Scientist: An arginine in a target loop, met by several binder residues at once, marks this site. The target is a phage tail fibre protein N-terminal domain-containing protein from Gammaproteobacteria, possibly just one domain of it.

Its sequence is: MSDVIPANKQFRAKVAAAVAAGTAPPSITHAAWGTNGDPASDDDQALGEEVHRQPVDSATAQDTLLTVLATLQGADVVGYAVREIAIIDSDGDLAGRRAFRPLELEPGTEIETTLTLQF

The starting minibinder, 89 residues long, is: AFRVIAERSGDVARVRFTNEDDTPFVFPPPNWLMVIDADGDVTPADASEAGELTVAPRSTRLLVFRIEDDITRIRLRDAEGLIKRIRIQ

Structure prediction before any mutation:
Amino acid sequence: MSDVIPANKQFRAKVAAAVAAGTAPPSITHAAWGTNGDPASDDDQALGEEVHRQPVDSATAQDTLLTVLATLQGADVVGYAVREIAIIDSDGDLAGRRAFRPLELEPGTEIETTLTLQF
Amino acid sequence: AFRVIAERSGDVARVRFTNEDDTPFVFPPPNWLMVIDADGDVTPADASEAGELTVAPRSTRLLVFRIEDDITRIRLRDAEGLIKRIRIQ
């Protein structure tokens, strides 16, 4: 398992507001990939340059961790060097982001990516 | 950019790593390279470089190793901790 990152600030604020109001917080719905390689920040609000988005394969909670699994098909990002993945909530807002070294995928290749958010 | 392609020829997998960046790409021990069968079971790859693999800047590396008939994917863990599962073509 790779390093765990904190859920970003705006998502944690939504969780706190939901608790205060006795309502449900937003759910995790999509993963998105982009070409912005800047280091991830707790204040991130969007991908720098999104090139693909799709529903997550799974989101699994254990204790205070949320592990999100998403599979990227090379055919969906032809011509781009992918440098980031983001987790998107049901409001369309960013819940977490990880940057990585630029990755190019061949059309017949798929990459399963895991992102684990600490709450 | 970094690319990985895995191809099968008979009972042999050929995995080609291409590093077009100016910095090394590192796969650290232990067990950075695993294989996955049709049932999803994960086992270490039978590769001579099961220790660390470093793909030098602007370089290509080729690994060749034996795989059983039911192996369908490889699993890679890089130095950033990112797990990649790649279908063998």

How do they meet?

Colleague: Every structure and binding outcome here is computed, not measured. That arginine is the target's Arg101. The binder's first strand runs beside the target loop from Pro102 to Glu106, and its ninth strand lies along the target strand carrying Glu110, Ile111 and Glu112.

Scientist: If p.Asp21Tyr + p.Gln89Asn goes into the binder, is the complex more or less stable?

Colleague: Less stable, by prediction. At the start, binder Asp21 forms a salt bridge with target Arg101, and binder Gln89 hydrogen-bonds to the backbone of target Gly108. Removing the charge or shortening the amide could cost those loop contacts, but the variant cannot be placed reliably, so the cause is uncertain.

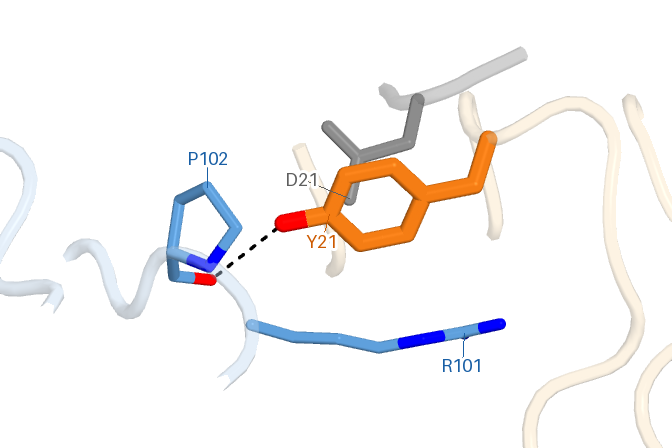
Position 21 in p.Asp21Tyr, with the old side chain gray, the new one orange, and target Arg101 and Pro102 blue. Here and below, any dashes link polar atoms that lie close in one sampled model; the text goes by what most predictions agree on, which may be fewer bonds.

Scientist: Assuming p.Lys84Met is built, does it beat the starting design at binding?

Colleague: Most likely yes, the predictions say, and it is carried forward. On the ninth strand, lysine lies against target Leu103 and Ile111. Methionine keeps the Ile111 contact, while binder Phe2 and Phe25 now reach Leu103. An uncharged chain probably suits this greasy patch better, even though salt bridges to target Glu106 and Glu112 lapse elsewhere.

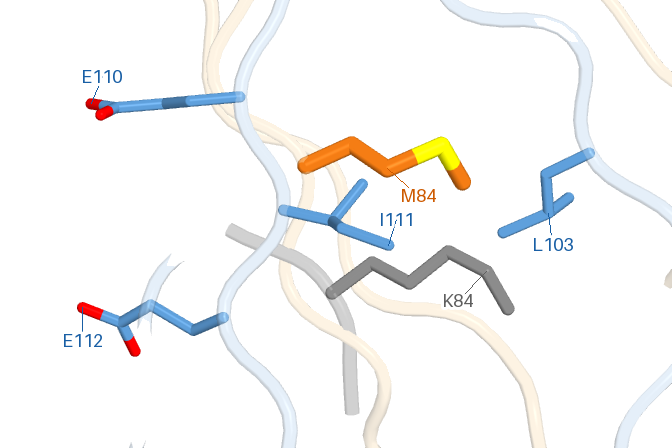
The p.Lys84Met edit beside target Leu103, Glu110, Ile111 and Glu112.

Scientist: What is your best estimate for p.Arg85Tyr: does it strengthen, weaken or preserve binding?

Colleague: Preserves it, by this prediction, so Arg85 stays. The arginine pairs its backbone with target Glu110 and forms salt bridges with Glu110 and Glu112. Tyrosine gives up the bridges but keeps the backbone bond and rests against both glutamates, which may compensate.

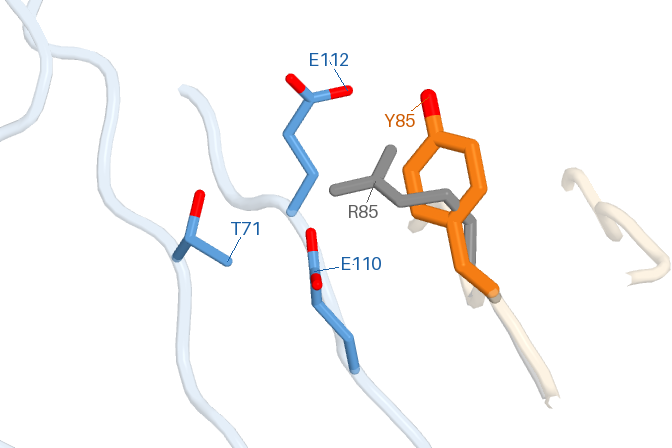
The p.Arg85Tyr edit with target Thr71, Glu110 and Glu112.

Scientist: With p.Arg85Ala instead, is the complex more or less stable?

Colleague: Less stable in the model. Alanine only grazes target residues 110 to 112, and binder Asp21 loses contact with target Pro102. Taken with the tyrosine variant, this suggests that position 85 needs enough side chain to cover the target strand, with charge being optional.

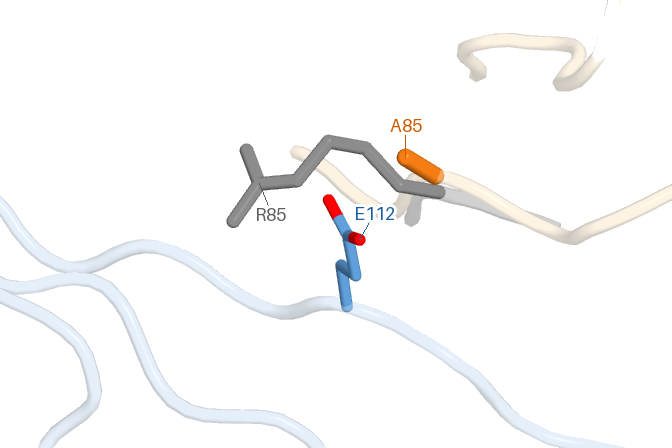
The p.Arg85Ala edit near target Glu112, with the old binder laid onto the new pose.

Scientist: Would a p.Leu82Ile variant outdo the best design so far?

Colleague: Most likely yes, by a large predicted margin, and it joins Met84 in the design. In the Met84 background, this ninth-strand leucine touches only target Ile111. Isoleucine reaches target Phe100 and Leu103 as well, and binder Glu80 regains contacts with Phe100 and Arg101. The side chains are the same size, so branching nearer the backbone seems to fit this hydrophobic cluster better.

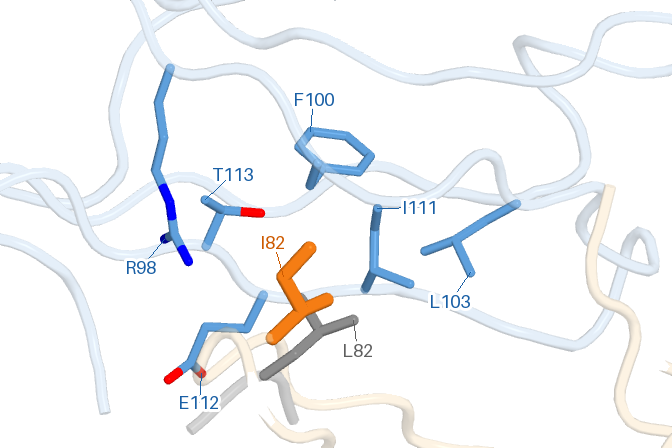
The p.Leu82Ile edit among target residues including Phe100, Leu103 and Ile111.

Scientist: Do you expect p.Ala1Ile + p.Phe25Tyr to strengthen, weaken or preserve binding?

Colleague: Weaken it, as modelled, so neither edit stays. Isoleucine at the binder's tip keeps touching target Glu104 and adds target Ala81. On the third strand, tyrosine sits against target Arg101 and Leu103 as phenylalanine does, but binder Glu80 stops leaning on Arg101. A hydroxyl may be unwelcome beside Leu103, though either edit could be responsible.

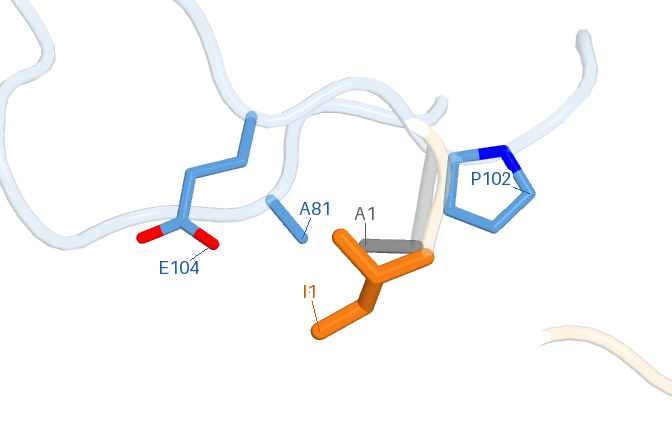
The p.Ala1Ile edit with target Ala81, Pro102 and Glu104.

Scientist: If the binder takes p.Ile83Trp, does the complex gain or lose stability?

Colleague: It is predicted to be far less stable. Both residues make the same backbone hydrogen bond to target Glu112, but neighbouring binder Ile82 loses target Leu103. The bulky ring may disturb how the ninth strand sits, an indirect cost from a position that meets the target through its backbone.

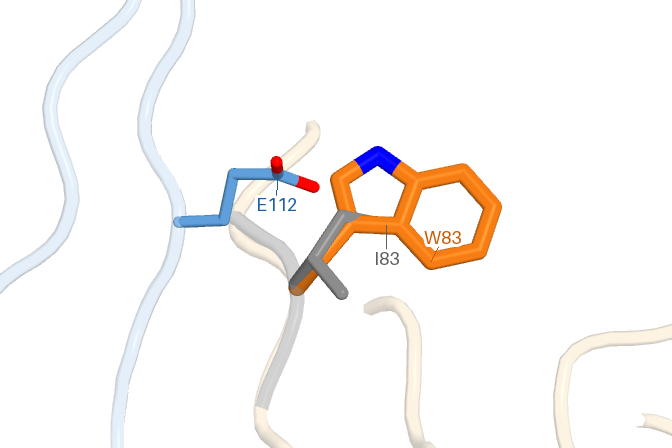
The p.Ile83Trp edit beside target Glu112.

Scientist: Suppose p.Thr23Glu + p.Ile86Val is built. Does it bind better than the best design so far?

Colleague: Most likely yes, by prediction, and both edits are carried forward. In its loop, binder Glu23 keeps the backbone hydrogen bond to target Arg101 but lacks threonine's side-chain bond. On the ninth strand, Val86 only brushes target Thr109, which isoleucine rests against. Some contacts elsewhere go too, so the contacts don't explain the gain. Extra negative charge near Arg101 might help, but neither edit is tested alone.

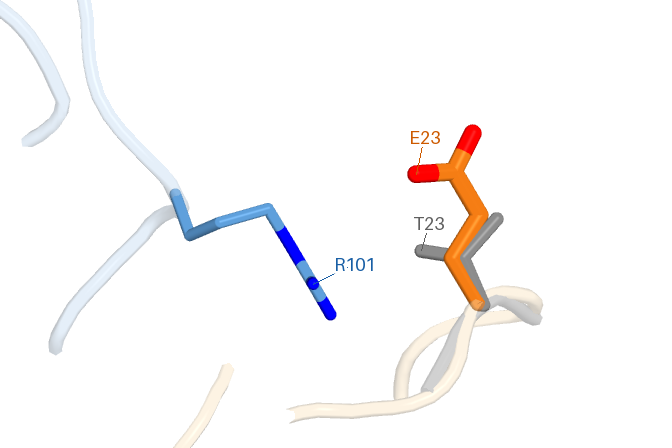
The p.Thr23Glu edit beside target Arg101.

Scientist: By your estimate, does p.Arg3Lys strengthen, weaken or preserve binding?

Colleague: Preserves it, in the model, and Arg3 stays. Lysine on the first strand still lies against target Glu104 but lacks arginine's salt bridge to it. That bridge apparently adds little, as is common when water competes for the charges.

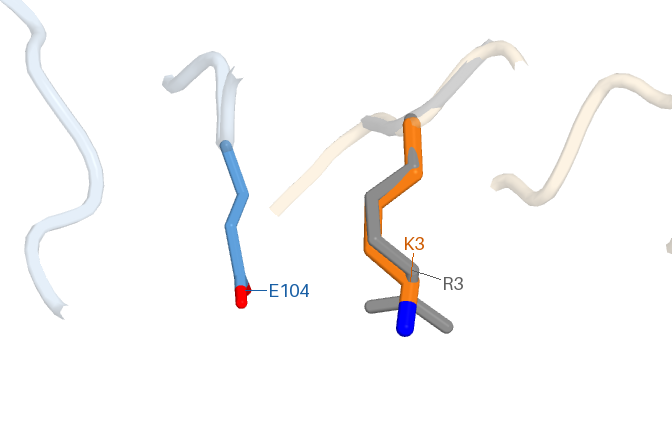
The p.Arg3Lys edit next to target Glu104.

Scientist: Would p.Phe2Leu leave the complex more or less stable?

Colleague: About equally stable, as computed, so Phe2 remains. Leucine keeps the backbone hydrogen bonds to target Pro102 and Glu104 and the side-chain contact with Leu103. The salt bridge from binder Arg3 lapses, while binder Ala1 gains target Pro102. An aromatic ring seems unnecessary here.

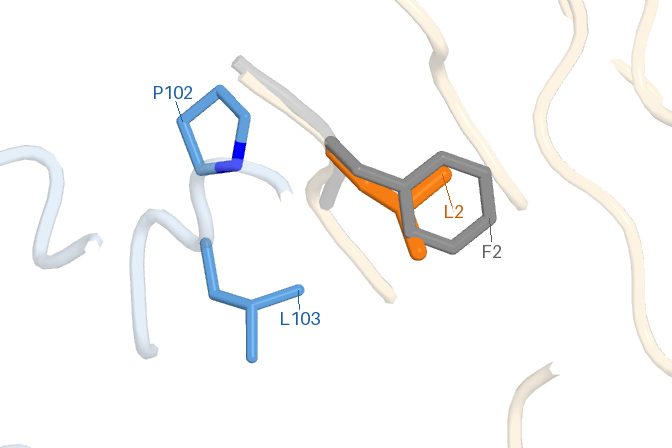
The p.Phe2Leu edit with target Pro102 and Leu103.

Scientist: Assuming p.Phe2Met + p.Met84Gln is made, does it beat the best design so far?

Colleague: Probably not; they are predicted to be even, and nothing changes. Binder Met2 retains the backbone pairing and touches target Leu103, while binder Gln84 still rests on target Ile111. Glutamine is polar but uncharged and close to methionine in length, which may suffice, although the edits could offset each other.

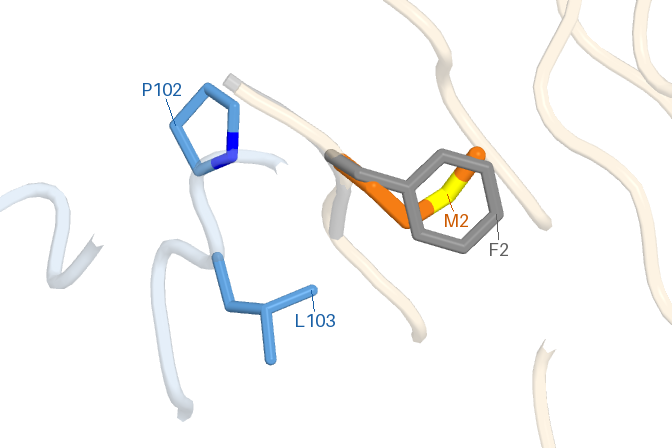
The p.Phe2Met edit with target Pro102 and Leu103.

Scientist: What is your estimate for p.Phe2Tyr: stronger, weaker or unchanged binding?

Colleague: Weaker, by this prediction. The backbone bonds and the contact with target Leu103 persist, so the contacts offer no clear cause. Since leucine and methionine appear acceptable, I infer that the added hydroxyl fits poorly in a nonpolar spot.

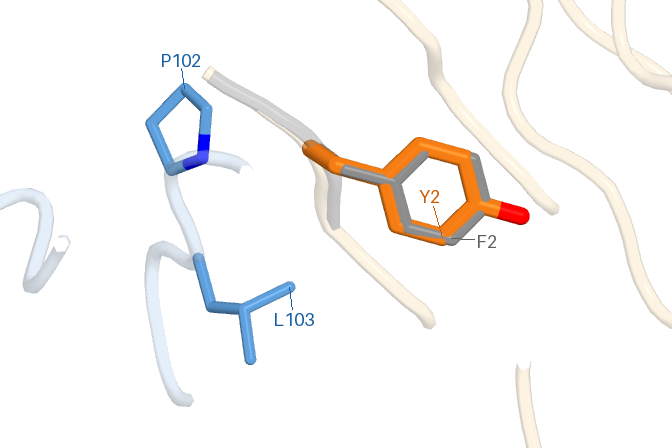
The p.Phe2Tyr edit with target Pro102 and Leu103.

Scientist: If p.Val4Lys + p.Met84Thr goes in, is the complex more or less stable?

Colleague: Less stable, the model says. On the first strand, valine skims target Glu106, and lysine makes only glancing contact with Leu103, Glu106 and Thr109. Threonine still touches target Ile111, but binder Phe2 loses Leu103 and binder Ile5 loses Glu106. Either a charge near the hydrophobic patch or a shorter chain at 84 could unsettle the fit.

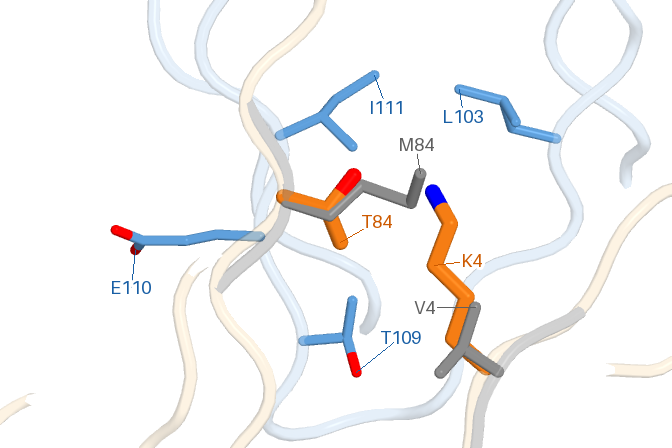
The p.Val4Lys + p.Met84Thr edits with target Leu103, Thr109, Glu110 and Ile111.

Scientist: Would p.Ile5Gln, once built, bind better than the best design so far?

Colleague: Probably not; the prediction is a tie, so Ile5 stays. Glutamine keeps isoleucine's contact with target Glu106 and adds a hydrogen bond to it. The new bond may simply replace ones both groups otherwise make with water.

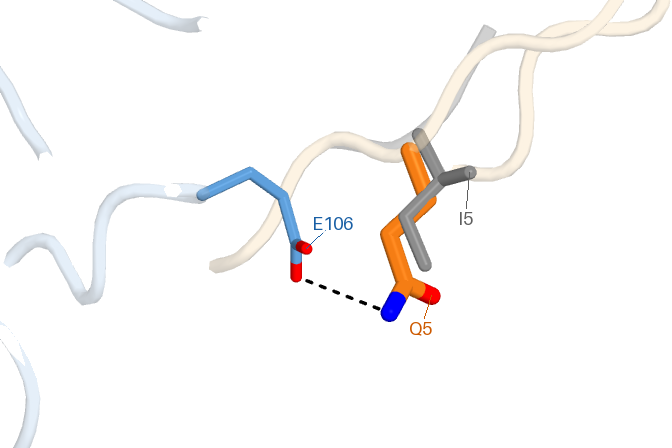
The p.Ile5Gln edit beside target Glu106.

Scientist: Can you estimate whether p.Arg3Asn + p.Arg73Asn strengthens, weakens or preserves binding?

Colleague: Preserves it, as computed, and neither edit is kept. Binder Asn3 trades the salt bridge with target Glu104 for hydrogen bonds to that residue's backbone and to Glu106. On the binder's eighth strand, Arg73 hardly reaches target Glu110, and asparagine makes no lasting contact. Neither arginine looks essential.

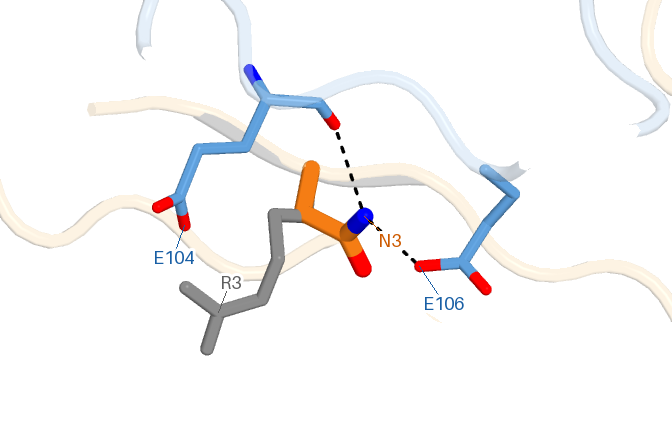
The p.Arg3Asn edit with target Glu104 and Glu106.

Scientist: With p.Val4Ile + p.Met84Arg, is the complex more or less stable?

Colleague: Far less stable, by prediction. Binder Ile4, like valine, only skims target Glu106. Arginine lies against target Thr109 and Ile111, and binder Phe2 loses target Leu103. I suspect the positive charge beside the hydrophobic patch, since lysine at 84 also trails methionine, but the edit at position 4 may share the blame.

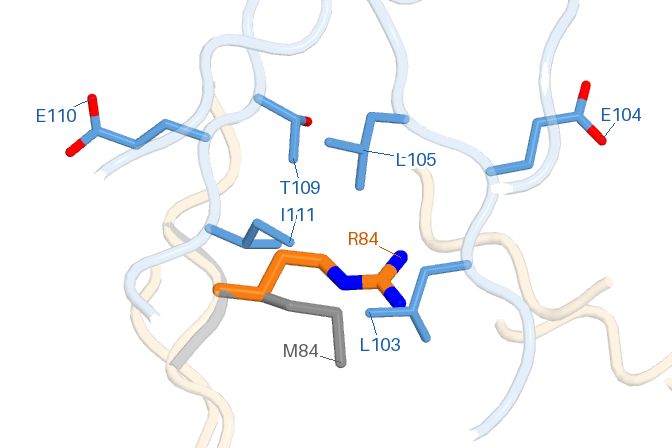
The p.Met84Arg edit among target residues including Leu103, Thr109 and Ile111.

Scientist: Assuming p.Glu80Asp is built, does it beat the best design so far?

Colleague: Probably not; their modelled binding is about even, so Glu80 stays. In this binder loop, aspartate keeps the backbone hydrogen bond to target Arg98, the contact with Phe100 and the bond to Arg101's backbone. It no longer leans on Arg101, but the shorter acid seems to reach far enough.

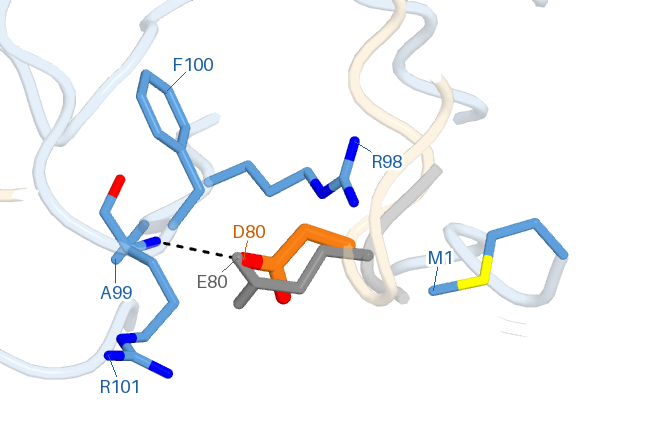
The p.Glu80Asp edit near target residues including Arg98, Phe100 and Arg101.

Scientist: Which design is best overall?

Colleague: The one carrying p.Thr23Glu + p.Leu82Ile + p.Lys84Met + p.Ile86Val. It is predicted to bind far better than the start, with a confidently modelled interface.

Its sequence is: AFRVIAERSGDVARVRFTNEDDEPFVFPPPNWLMVIDADGDVTPADASEAGELTVAPRSTRLLVFRIEDDITRIRLRDAEGIIMRVRIQ

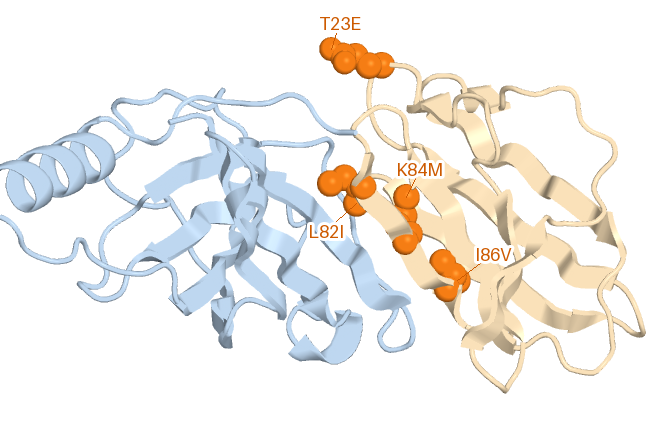
The whole final complex, with the target pale blue, the binder pale orange and the side chains that differ from the start as orange spheres.

Scientist: So what does this target want from a binder?

Colleague: The predictions favor backbone pairing around a well-fitted hydrophobic centre. Binder position 2 pairs with target Pro102 and Glu104, while positions 83 and 85 pair with target Glu112 and Glu110. The target's Phe100, Leu103 and Ile111 are best met by isoleucine at 82, a long uncharged chain such as methionine at 84, and a nonpolar residue at 2. Position 85 does best with a large side chain, either arginine or tyrosine.

Around target Arg101, the favored binder has Asp21, Glu23, Phe25 and an acid at 80, though the evidence for the first three comes from paired edits. Positions 3, 5 and 73 tolerate the polar replacements tried. The predictions argue against tyrosine at 2, tryptophan at 83, alanine at 85 and positive charge at 84, and, less certainly, against tyrosine at 25 and threonine at 84.